The starting design was a 122-residue nanobody (VHH) directed against tail protein X from Gammaproteobacteria. All structures and outcomes described here were computed, and none was measured in an assay.

Target sequence: MRCNVRYRTKTGDMLDAICHVYYKGRPNATEAVLEANPFLAKVGPLLPEGTLIELPDLPSLEDKSTVVLWS

Starting nanobody: QVQLVESGGGLVQAGGSLRLSCAASGRTSSIVTMGWFRQAPGKERDIVAAIAVSSGRTYYADSVKGRFTISRDNAKNTVYLQMNSLKPEDTAVYYCNAKLYSEYEFDLENSWGQGTQVTVSS

Predicted complex (target, then binder):
Amino acid sequence: MRCNVRYRTKTGDMLDAICHVYYKGRPNATEAVLEANPFLAKVGPLLPEGTLIELPDLPSLEDKSTVVLWS
Amino acid sequence: QVQLVESGGGLVQAGGSLRLSCAASGRTSSIVTMGWFRQAPGKERDIVAAIAVSSGRTYYADSVKGRFTISRDNAKNTVYLQMNSLKPEDTAVYYCNAKLYSEYEFDLENSWGQGTQVTVSS
Repeated sequence: MRCNVRYRTKTGDMLDAICHVYYKGRPNATEAVLEANPFLAKVGPLLPEGTLIELPDLPSLEDKSTVVLWS
Repeated sequence: QVQLVESGGGLVQAGGSLRLSCAASGRTSSIVTMGWFRQAPGKERDIVAAIAVSSGRTYYADSVKGRFTISRDNAKNTVYLQMNSLKPEDTAVYYCNAKLYSEYEFDLENSWGQGTQVTVSS
């Protein structure tokens, strides 16, 4: 089970902030990452330094409506 | 290139309260988390509380839960730590922290204030 990107946390990393930066503000990114990293839910919002996080590819929201709106 | 300025530290008796403030200036649009760490003499710097800018989600160390409250001014890049029911064990230098996003690569950097002394006497 290997995703495209893994990130090892630094002191003071919060999961919400990591997800916001990595997924460029995409809504619900934190929930998707928690699904890919089920053990993180019990750790809490601030992650211990050195925690390995799988950052899965998520479907693009930008392209879904382009064809429908103009065709 | 963020400057963090703390205030509100001081001497207080056990059971008392203090409110710390930290104002951020400079390139504040890159800030993704703000928080407070503390360092007692002979100890490492430990996390006290943090708040994620985008979500408002907070974190508290177990030792301060129920006694300390972190908050952020929605209009400015200022974070506060309300410290109630203070104990002598809370004596430390308290450092404001901001975590910044690097636009060229996925990287999160810490920036630190100068620190403010909090001393709790028994």

Residues are numbered sequentially along each chain, not by an antibody scheme. The nanobody's CDR1 rested on target Met14, Ala17 and Val21, while CDR2 reached Met14, Asp16, His20, Pro45 and Leu46. CDR3 made polar contacts along the target loop from Lys10 to Asp13 and covered a hydrophobic patch formed by Tyr7, Ile18, Val21 and Tyr22. Framework residues Phe37 and Ile47 met target Thr11 and Leu46, respectively. This design served as the first lead, and each mutant was built from and compared with the current lead.

## Mutant 1

Changing Ile51 to Trp in CDR2, with Lys99 to Ile and Phe106 to Met in CDR3, gave much lower predicted affinity. No reliable complex emerged. Lys99 had formed a salt bridge with target Asp13 and a hydrogen bond to the Thr11 backbone, neither of which an isoleucine side chain can make. Phe106 also gave up the ring that had covered the hydrophobic patch.

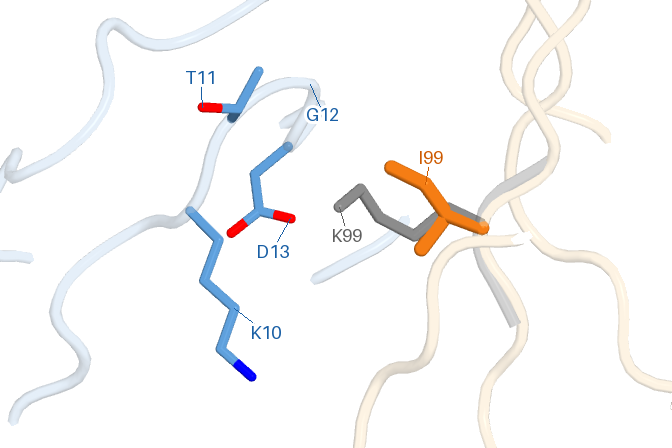
Lys99 to Ile, overlaid on the earlier pose near target Lys10 to Asp13, with the old side chain gray, the new one orange and target residues blue. In every panel, a dashed line is a polar contact in that particular model; the text goes by what most predictions agree on, which may be fewer bonds.

## Mutant 2

Tyr59 to Pro in CDR2, Lys99 to Arg and Phe106 to Tyr were together expected to hurt greatly. The binding mode became uncertain. Proline removed the ring lying against target Pro45 and Leu46 and may have distorted the backbone, while the two conservative substitutions brought larger or more polar groups to the interface.

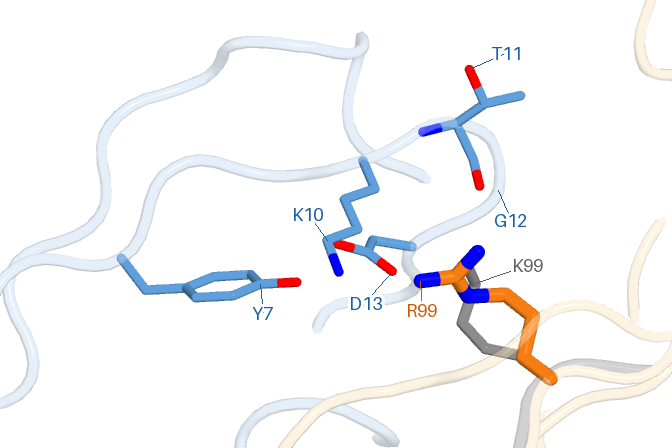
Lys99 to Arg, overlaid on the earlier pose near target Tyr7, Thr11 and Asp13.

## Mutant 3

With Tyr59 to Phe and Lys99 to Asp, the nanobody was far less likely to bind, by the model. It could not be placed reliably. Phenylalanine removed only a hydroxyl, so the likelier cause was the charge reversal facing target Asp13, which would turn attraction into repulsion.

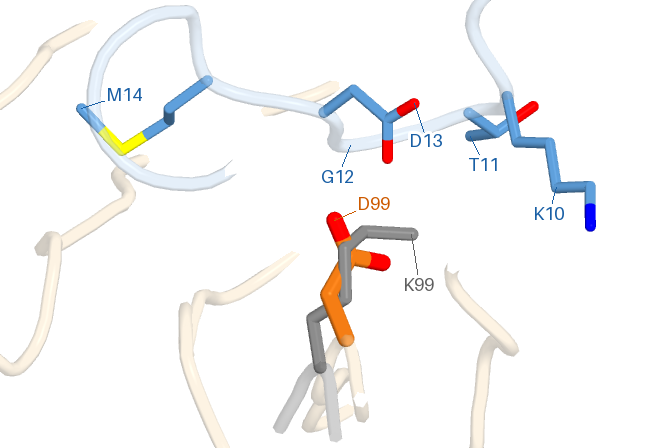
Lys99 to Asp beside target Lys10 to Met14.

## Mutant 4

Two CDR2 substitutions, Ile51 to Thr and Tyr59 to Asn, lowered predicted affinity. Ile51 had only grazed target Met14, whereas Tyr59 had rested on Pro45 and Leu46. Polar replacements may have suited these nonpolar neighbours poorly, though the pose was too uncertain to tell.

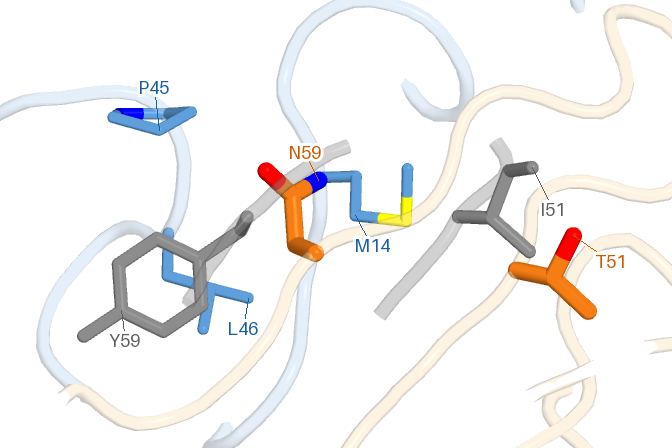
Tyr59 to Asn and Ile51 to Thr near target Met14, Pro45 and Leu46.

## Mutant 5

Ala50 to Val, Ala52 to Ser and Ser55 to Lys, all in CDR2, were jointly expected to hurt. No dependable pose was found. Both alanines had lain close to target Met14, where added bulk or polarity may fit badly. Ser55 surrendered the hydroxyl that had hydrogen-bonded to target Asp16, although lysine's charge could in principle suit that partner.

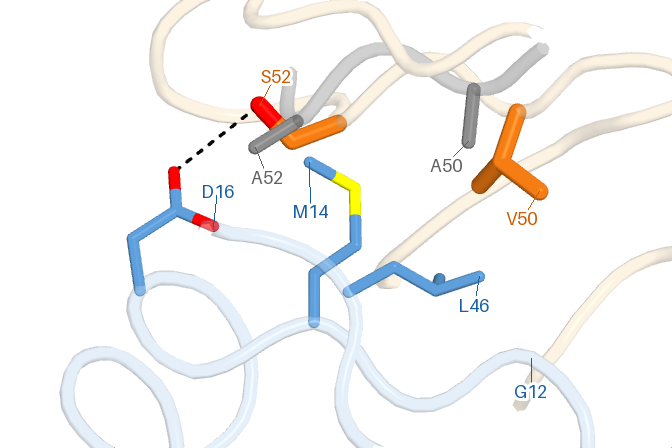
Ala50 to Val and Ala52 to Ser near target Met14, Asp16 and Leu46.

## Mutant 6

Predicted affinity stayed about level after Ile51 to Met, Tyr59 to Ala and, in CDR3, Leu108 to Phe. Met51 still skirted target Met14, and Ala59 still reached Pro45 and Leu46. Phe108 kept leucine's contacts with target Ile18 and Val21 and added Tyr7, while binder Ala50 settled onto Met14. However, the hydrogen bonds from position 108 to target Lys10 and from Asn110 to target Thr11 disappeared. Gains and losses may have cancelled, and the starting design remained the current lead.

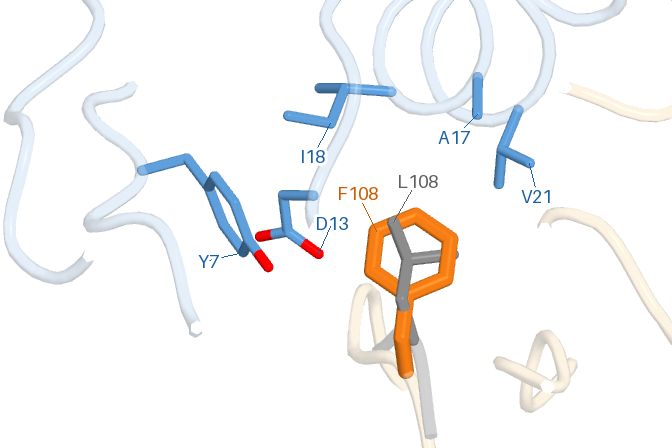
Leu108 to Phe among target Tyr7, Ile18 and Val21.

## Mutant 7

The model rated binding less likely for Arg57 to Ile in CDR2 combined with Tyr101 to Trp and Leu108 to His in CDR3. The complex was poorly defined. Isoleucine could not preserve Arg57's salt bridge with target Asp16, histidine brought polarity to the hydrophobic patch, and tryptophan enlarged a side chain already against target Val21.

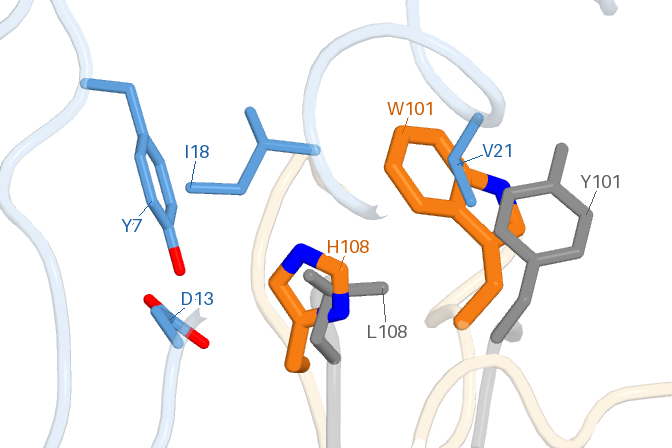
Leu108 to His and Tyr101 to Trp near target Tyr7, Ile18 and Val21.

## Mutant 8

Leu108 to Lys and Asn110 to Thr, both in CDR3, reduced predicted affinity. Although no trustworthy pose was obtained, a charge against target Ile18 and Val21 would plausibly be costly to bury. The asparagine that had hydrogen-bonded to the target's Thr11 backbone was also gone.

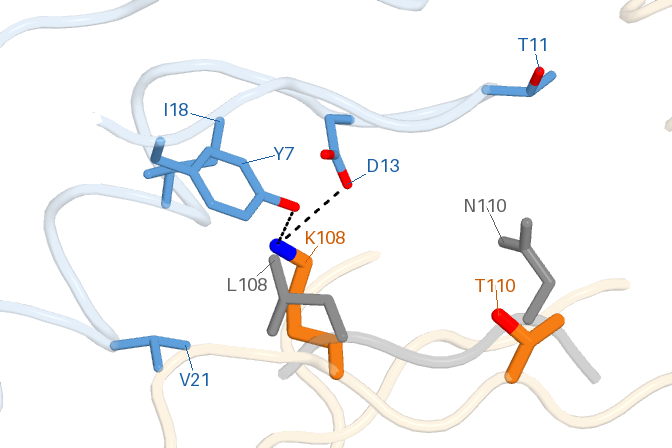
Leu108 to Lys and Asn110 to Thr near target Thr11, Ile18 and Val21.

## Mutant 9

Combining Arg57 to Leu with the CDR3 substitutions Asp107 to Gln and Asn110 to Tyr was expected to hurt severely. The nanobody had no well-defined position. It lacked the charges for two salt bridges, from Arg57 to target Asp16 and from Asp107 to target Lys10, which may explain the size of the loss.

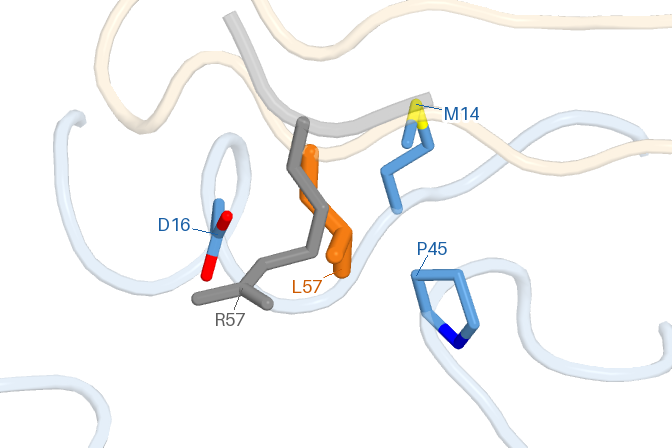
Arg57 to Leu, overlaid on the earlier pose near target Met14, Asp16 and Pro45.

## Mutant 10

Thr33 to Val in CDR1 and Ser54 to Pro in CDR2 raised predicted affinity. Position 33 still touched target Met14 and position 54 still touched His20, so the contacts alone did not explain the gain. Valine replaces a hydroxyl with a methyl, which may suit methionine better, and proline may have stiffened the loop. Both substitutions were carried forward in the new lead.

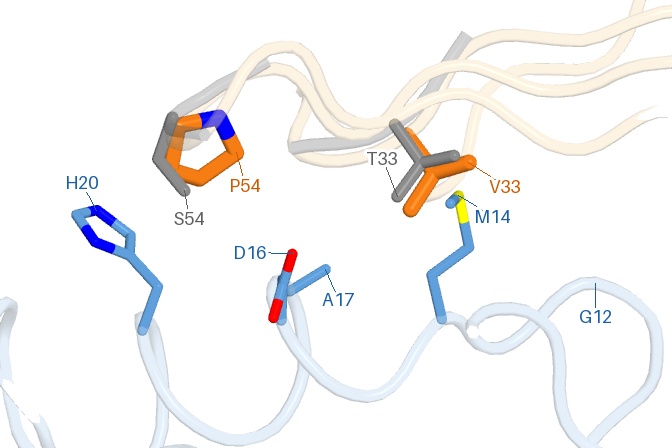
Thr33 to Val and Ser54 to Pro near target Met14, Ala17 and His20.

## Mutant 11

A mutant carrying Arg57 to Tyr and Asn110 to Asp was much less likely to bind, by the model. Its pose was unresolved. It had no positive charge left to pair with target Asp16, and the amide that had bonded to the target's Thr11 backbone had become an acid.

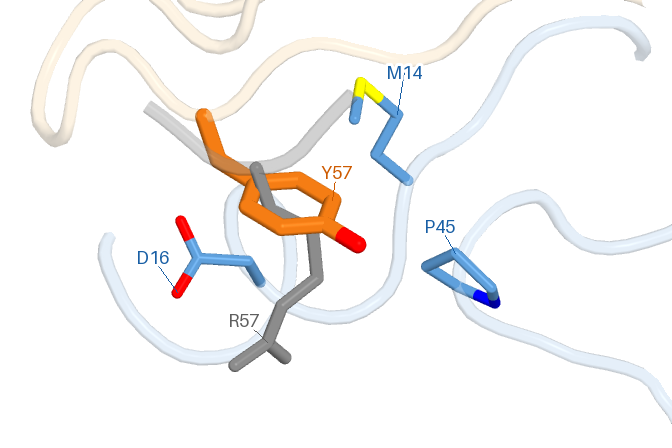
Arg57 to Tyr near target Met14, Asp16 and Pro45.

## Mutant 12

Predicted affinity fell with Arg57 to Leu and Tyr59 to Trp. Trp59 retained the contacts with target Pro45 and Leu46, and Leu57 still reached Pro45. The salt bridge to target Asp16 vanished, however, as did Ser55's packing against that residue, suggesting that the weakened hold on Asp16 was responsible.

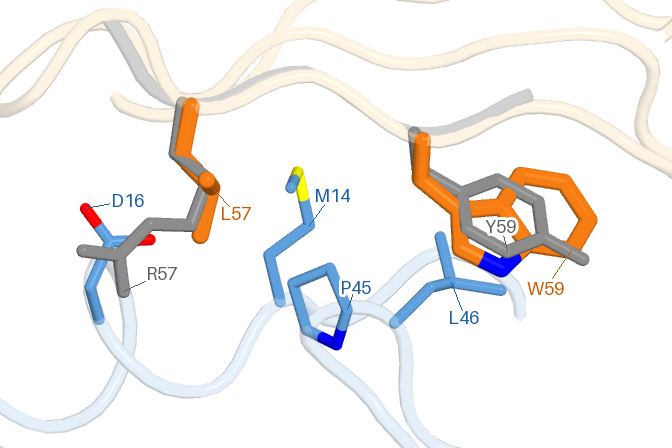
Tyr59 to Trp and Arg57 to Leu near target Asp16, Pro45 and Leu46.

## Mutant 13

Ala50 to Gly, Arg57 to Phe and Leu108 to Gly were expected to hurt substantially. No convincing complex formed in the model. Target Asp16 again lost its charged partner, and glycine at 108 would leave a gap over target Ile18 and Val21 while loosening CDR3.

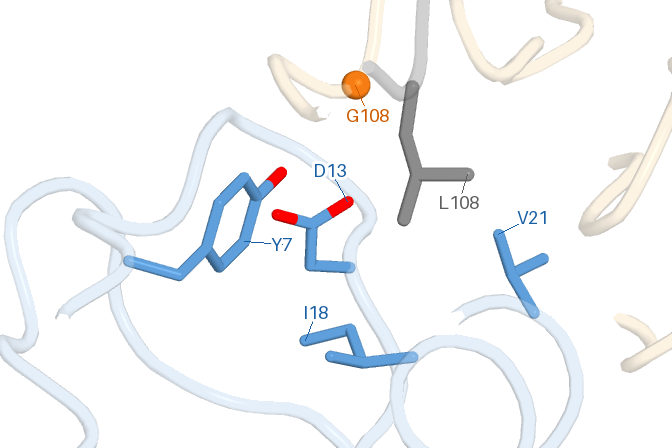
Leu108 to Gly near target Tyr7, Ile18 and Val21.

## Mutant 14

Three CDR3 substitutions, Lys99 to Gly, Phe106 to Ile and Leu108 to Ile, sharply lowered predicted affinity. The pose was indeterminate. Glycine removed the partner of target Asp13, and the branched isoleucines may have fitted the hydrophobic patch poorly, where the current lead's Phe106 spanned target Tyr7, Val21, Tyr22 and Leu55.

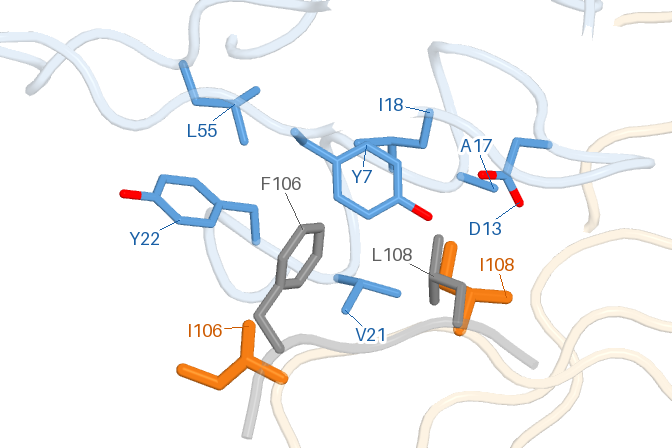
Leu108 to Ile and Phe106 to Ile near target Tyr7, Ile18, Val21, Tyr22 and Leu55.

## Mutant 15

By the model, Lys99 to Arg, Leu108 to Met and Asn110 to Arg made binding far less likely. Arg99 kept the salt bridge to target Asp13 but hydrogen-bonded to Tyr7 instead of the Thr11 backbone. Met108 still covered target Ile18 and Val21 but lost the backbone bond to Lys10. Arg110 merely brushed target Thr11, and Ser55 stopped packing against Asp16. Retaining the charge at 99 was apparently insufficient once the hydrogen bonds along this target loop were gone.

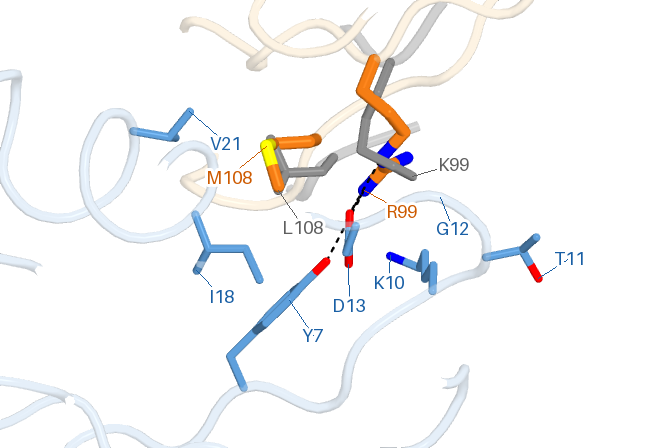
Lys99 to Arg and Leu108 to Met near target Tyr7, Thr11, Asp13, Ile18 and Val21.

## Mutant 16

Ser55 to Arg and Arg57 to Tyr, with Leu100 to Val in CDR3, were expected to help. Arg55 replaced serine's hydrogen bond with salt bridges to both target Asp16 and Glu31, and Tyr57 lay against Asp16. Position 100 had no persistent target contact before or after, and Phe106 lost touch with target Leu55. Tyr57 had also appeared in mutant 11, so the difference plausibly lay in Arg55 taking over the charge pairing. This mutant became the current lead.

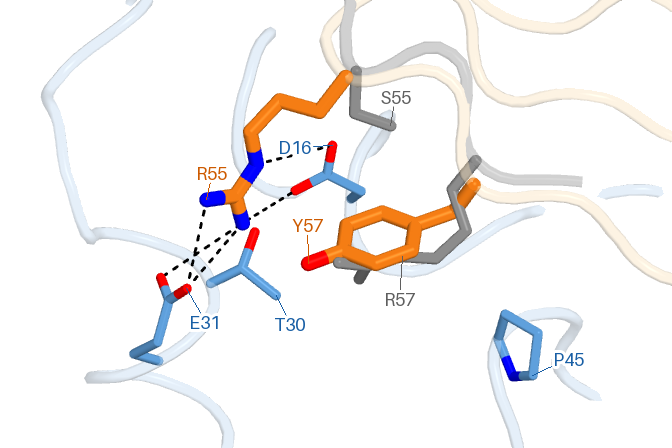
Arg57 to Tyr and Ser55 to Arg near target Asp16, Glu31 and Pro45.

## Mutant 17

Predicted affinity was higher after Tyr101 to Glu, Tyr104 to Glu and Asn110 to Asp, all in CDR3. Glu101 still touched target Val21, position 104 stayed clear of the target, and Asp110 lost the hydrogen bond to target Thr11. Elsewhere, Phe106 regained target Leu55 and Leu108 reached Ala17, while Tyr59 left Pro45. The acids formed no new salt bridges, so the gain was not directly explained, although CDR3 may have seated better. All three were carried forward.

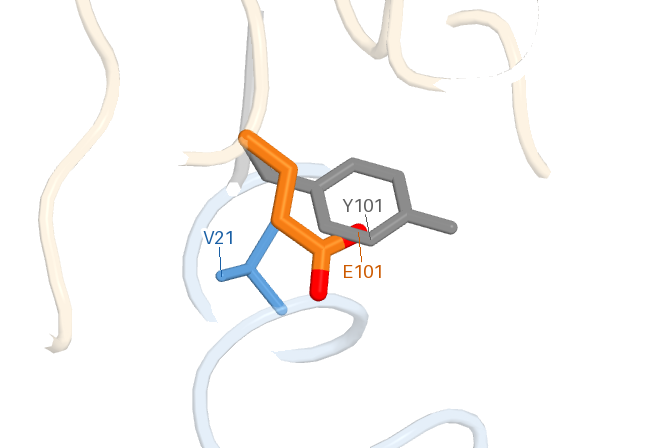
Tyr101 to Glu beside target Val21.

## Mutant 18

Tyr57 to Thr and Tyr59 to Met were expected to hurt greatly. Thr57 hydrogen-bonded to target Asp16 and touched Met14 and Pro45, while Met59 kept the contact with Leu46. Arg55 no longer packed against target Asp16. These changes hardly accounted for so large a loss, though the two rings may have helped to brace CDR2.

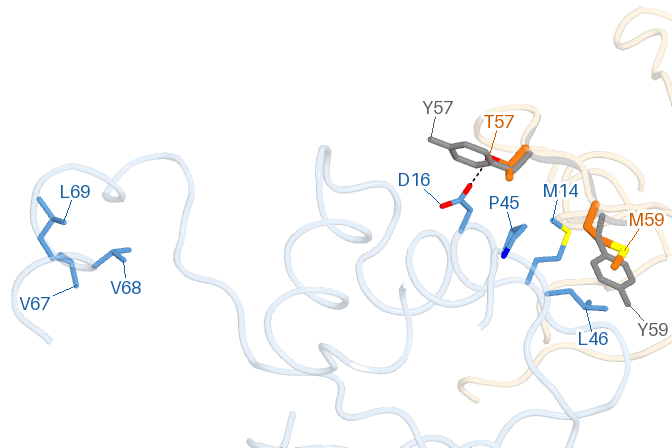
Tyr57 to Thr and Tyr59 to Met near target Met14, Asp16, Pro45 and Leu46.

## Mutant 19

Lys99 to Leu with Asp107 to Glu left the nanobody far less likely to bind, by the model. No credible pose remained. Leucine could bond to neither target Asp13 nor the Thr11 backbone, and the longer glutamate may have altered the pairing with target Lys10.

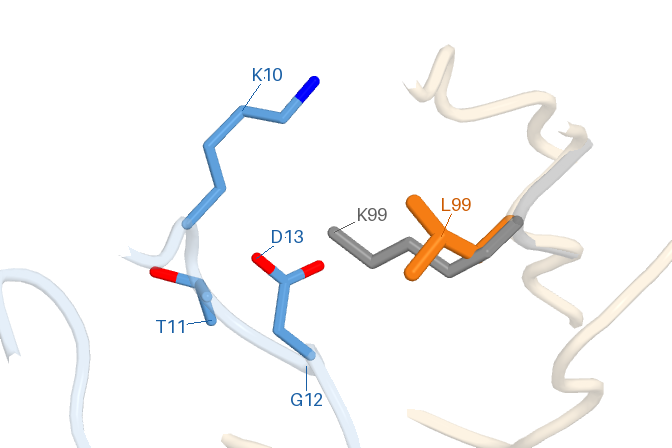
Lys99 to Leu, overlaid on the earlier pose near target Lys10 to Asp13.

## The resulting design

Mutant 17 was the best design overall, with a confidently modelled interface and much higher predicted affinity than the start. It carried Thr33 to Val, Ser54 to Pro, Ser55 to Arg, Arg57 to Tyr, Leu100 to Val, Tyr101 to Glu, Tyr104 to Glu and Asn110 to Asp.

Final nanobody: QVQLVESGGGLVQAGGSLRLSCAASGRTSSIVVMGWFRQAPGKERDIVAAIAVPRGYTYYADSVKGRFTISRDNAKNTVYLQMNSLKPEDTAVYYCNAKVESEEEFDLEDSWGQGTQVTVSS

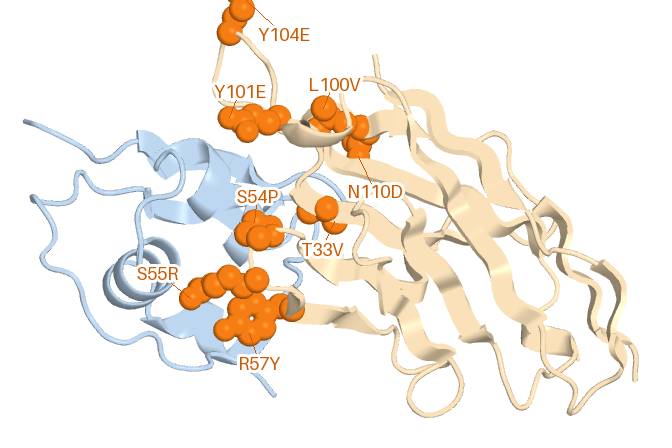
The final complex, with the target pale blue, the binder pale orange and side chains that differ from the start as orange spheres.

No substitution was tested alone, so individual preferences remain inferences. The predictions favored Lys99 facing target Asp13 and the Thr11 backbone: every mutant that replaced it, even with arginine, had much lower predicted affinity. They also favored a positive partner for target Asp16, with Arg55 reaching Glu31 as well, and the best design kept Asp107 against target Lys10.

Over the target patch around Tyr7, Ile18 and Val21, the predictions favored Phe106 and a sizeable hydrophobic residue at 108, either leucine or possibly phenylalanine. Small nonpolar side chains at 33 and 52 appeared to suit target Met14, with Pro54 against His20 and tyrosines at 57 and 59 against Asp16 and Leu46. The hydrogen bond from binder position 110 seemed dispensable. By the model, the changes to avoid were replacing Lys99, putting a polar residue or glycine at 108, and removing Arg57 without supplying another positive charge for target Asp16.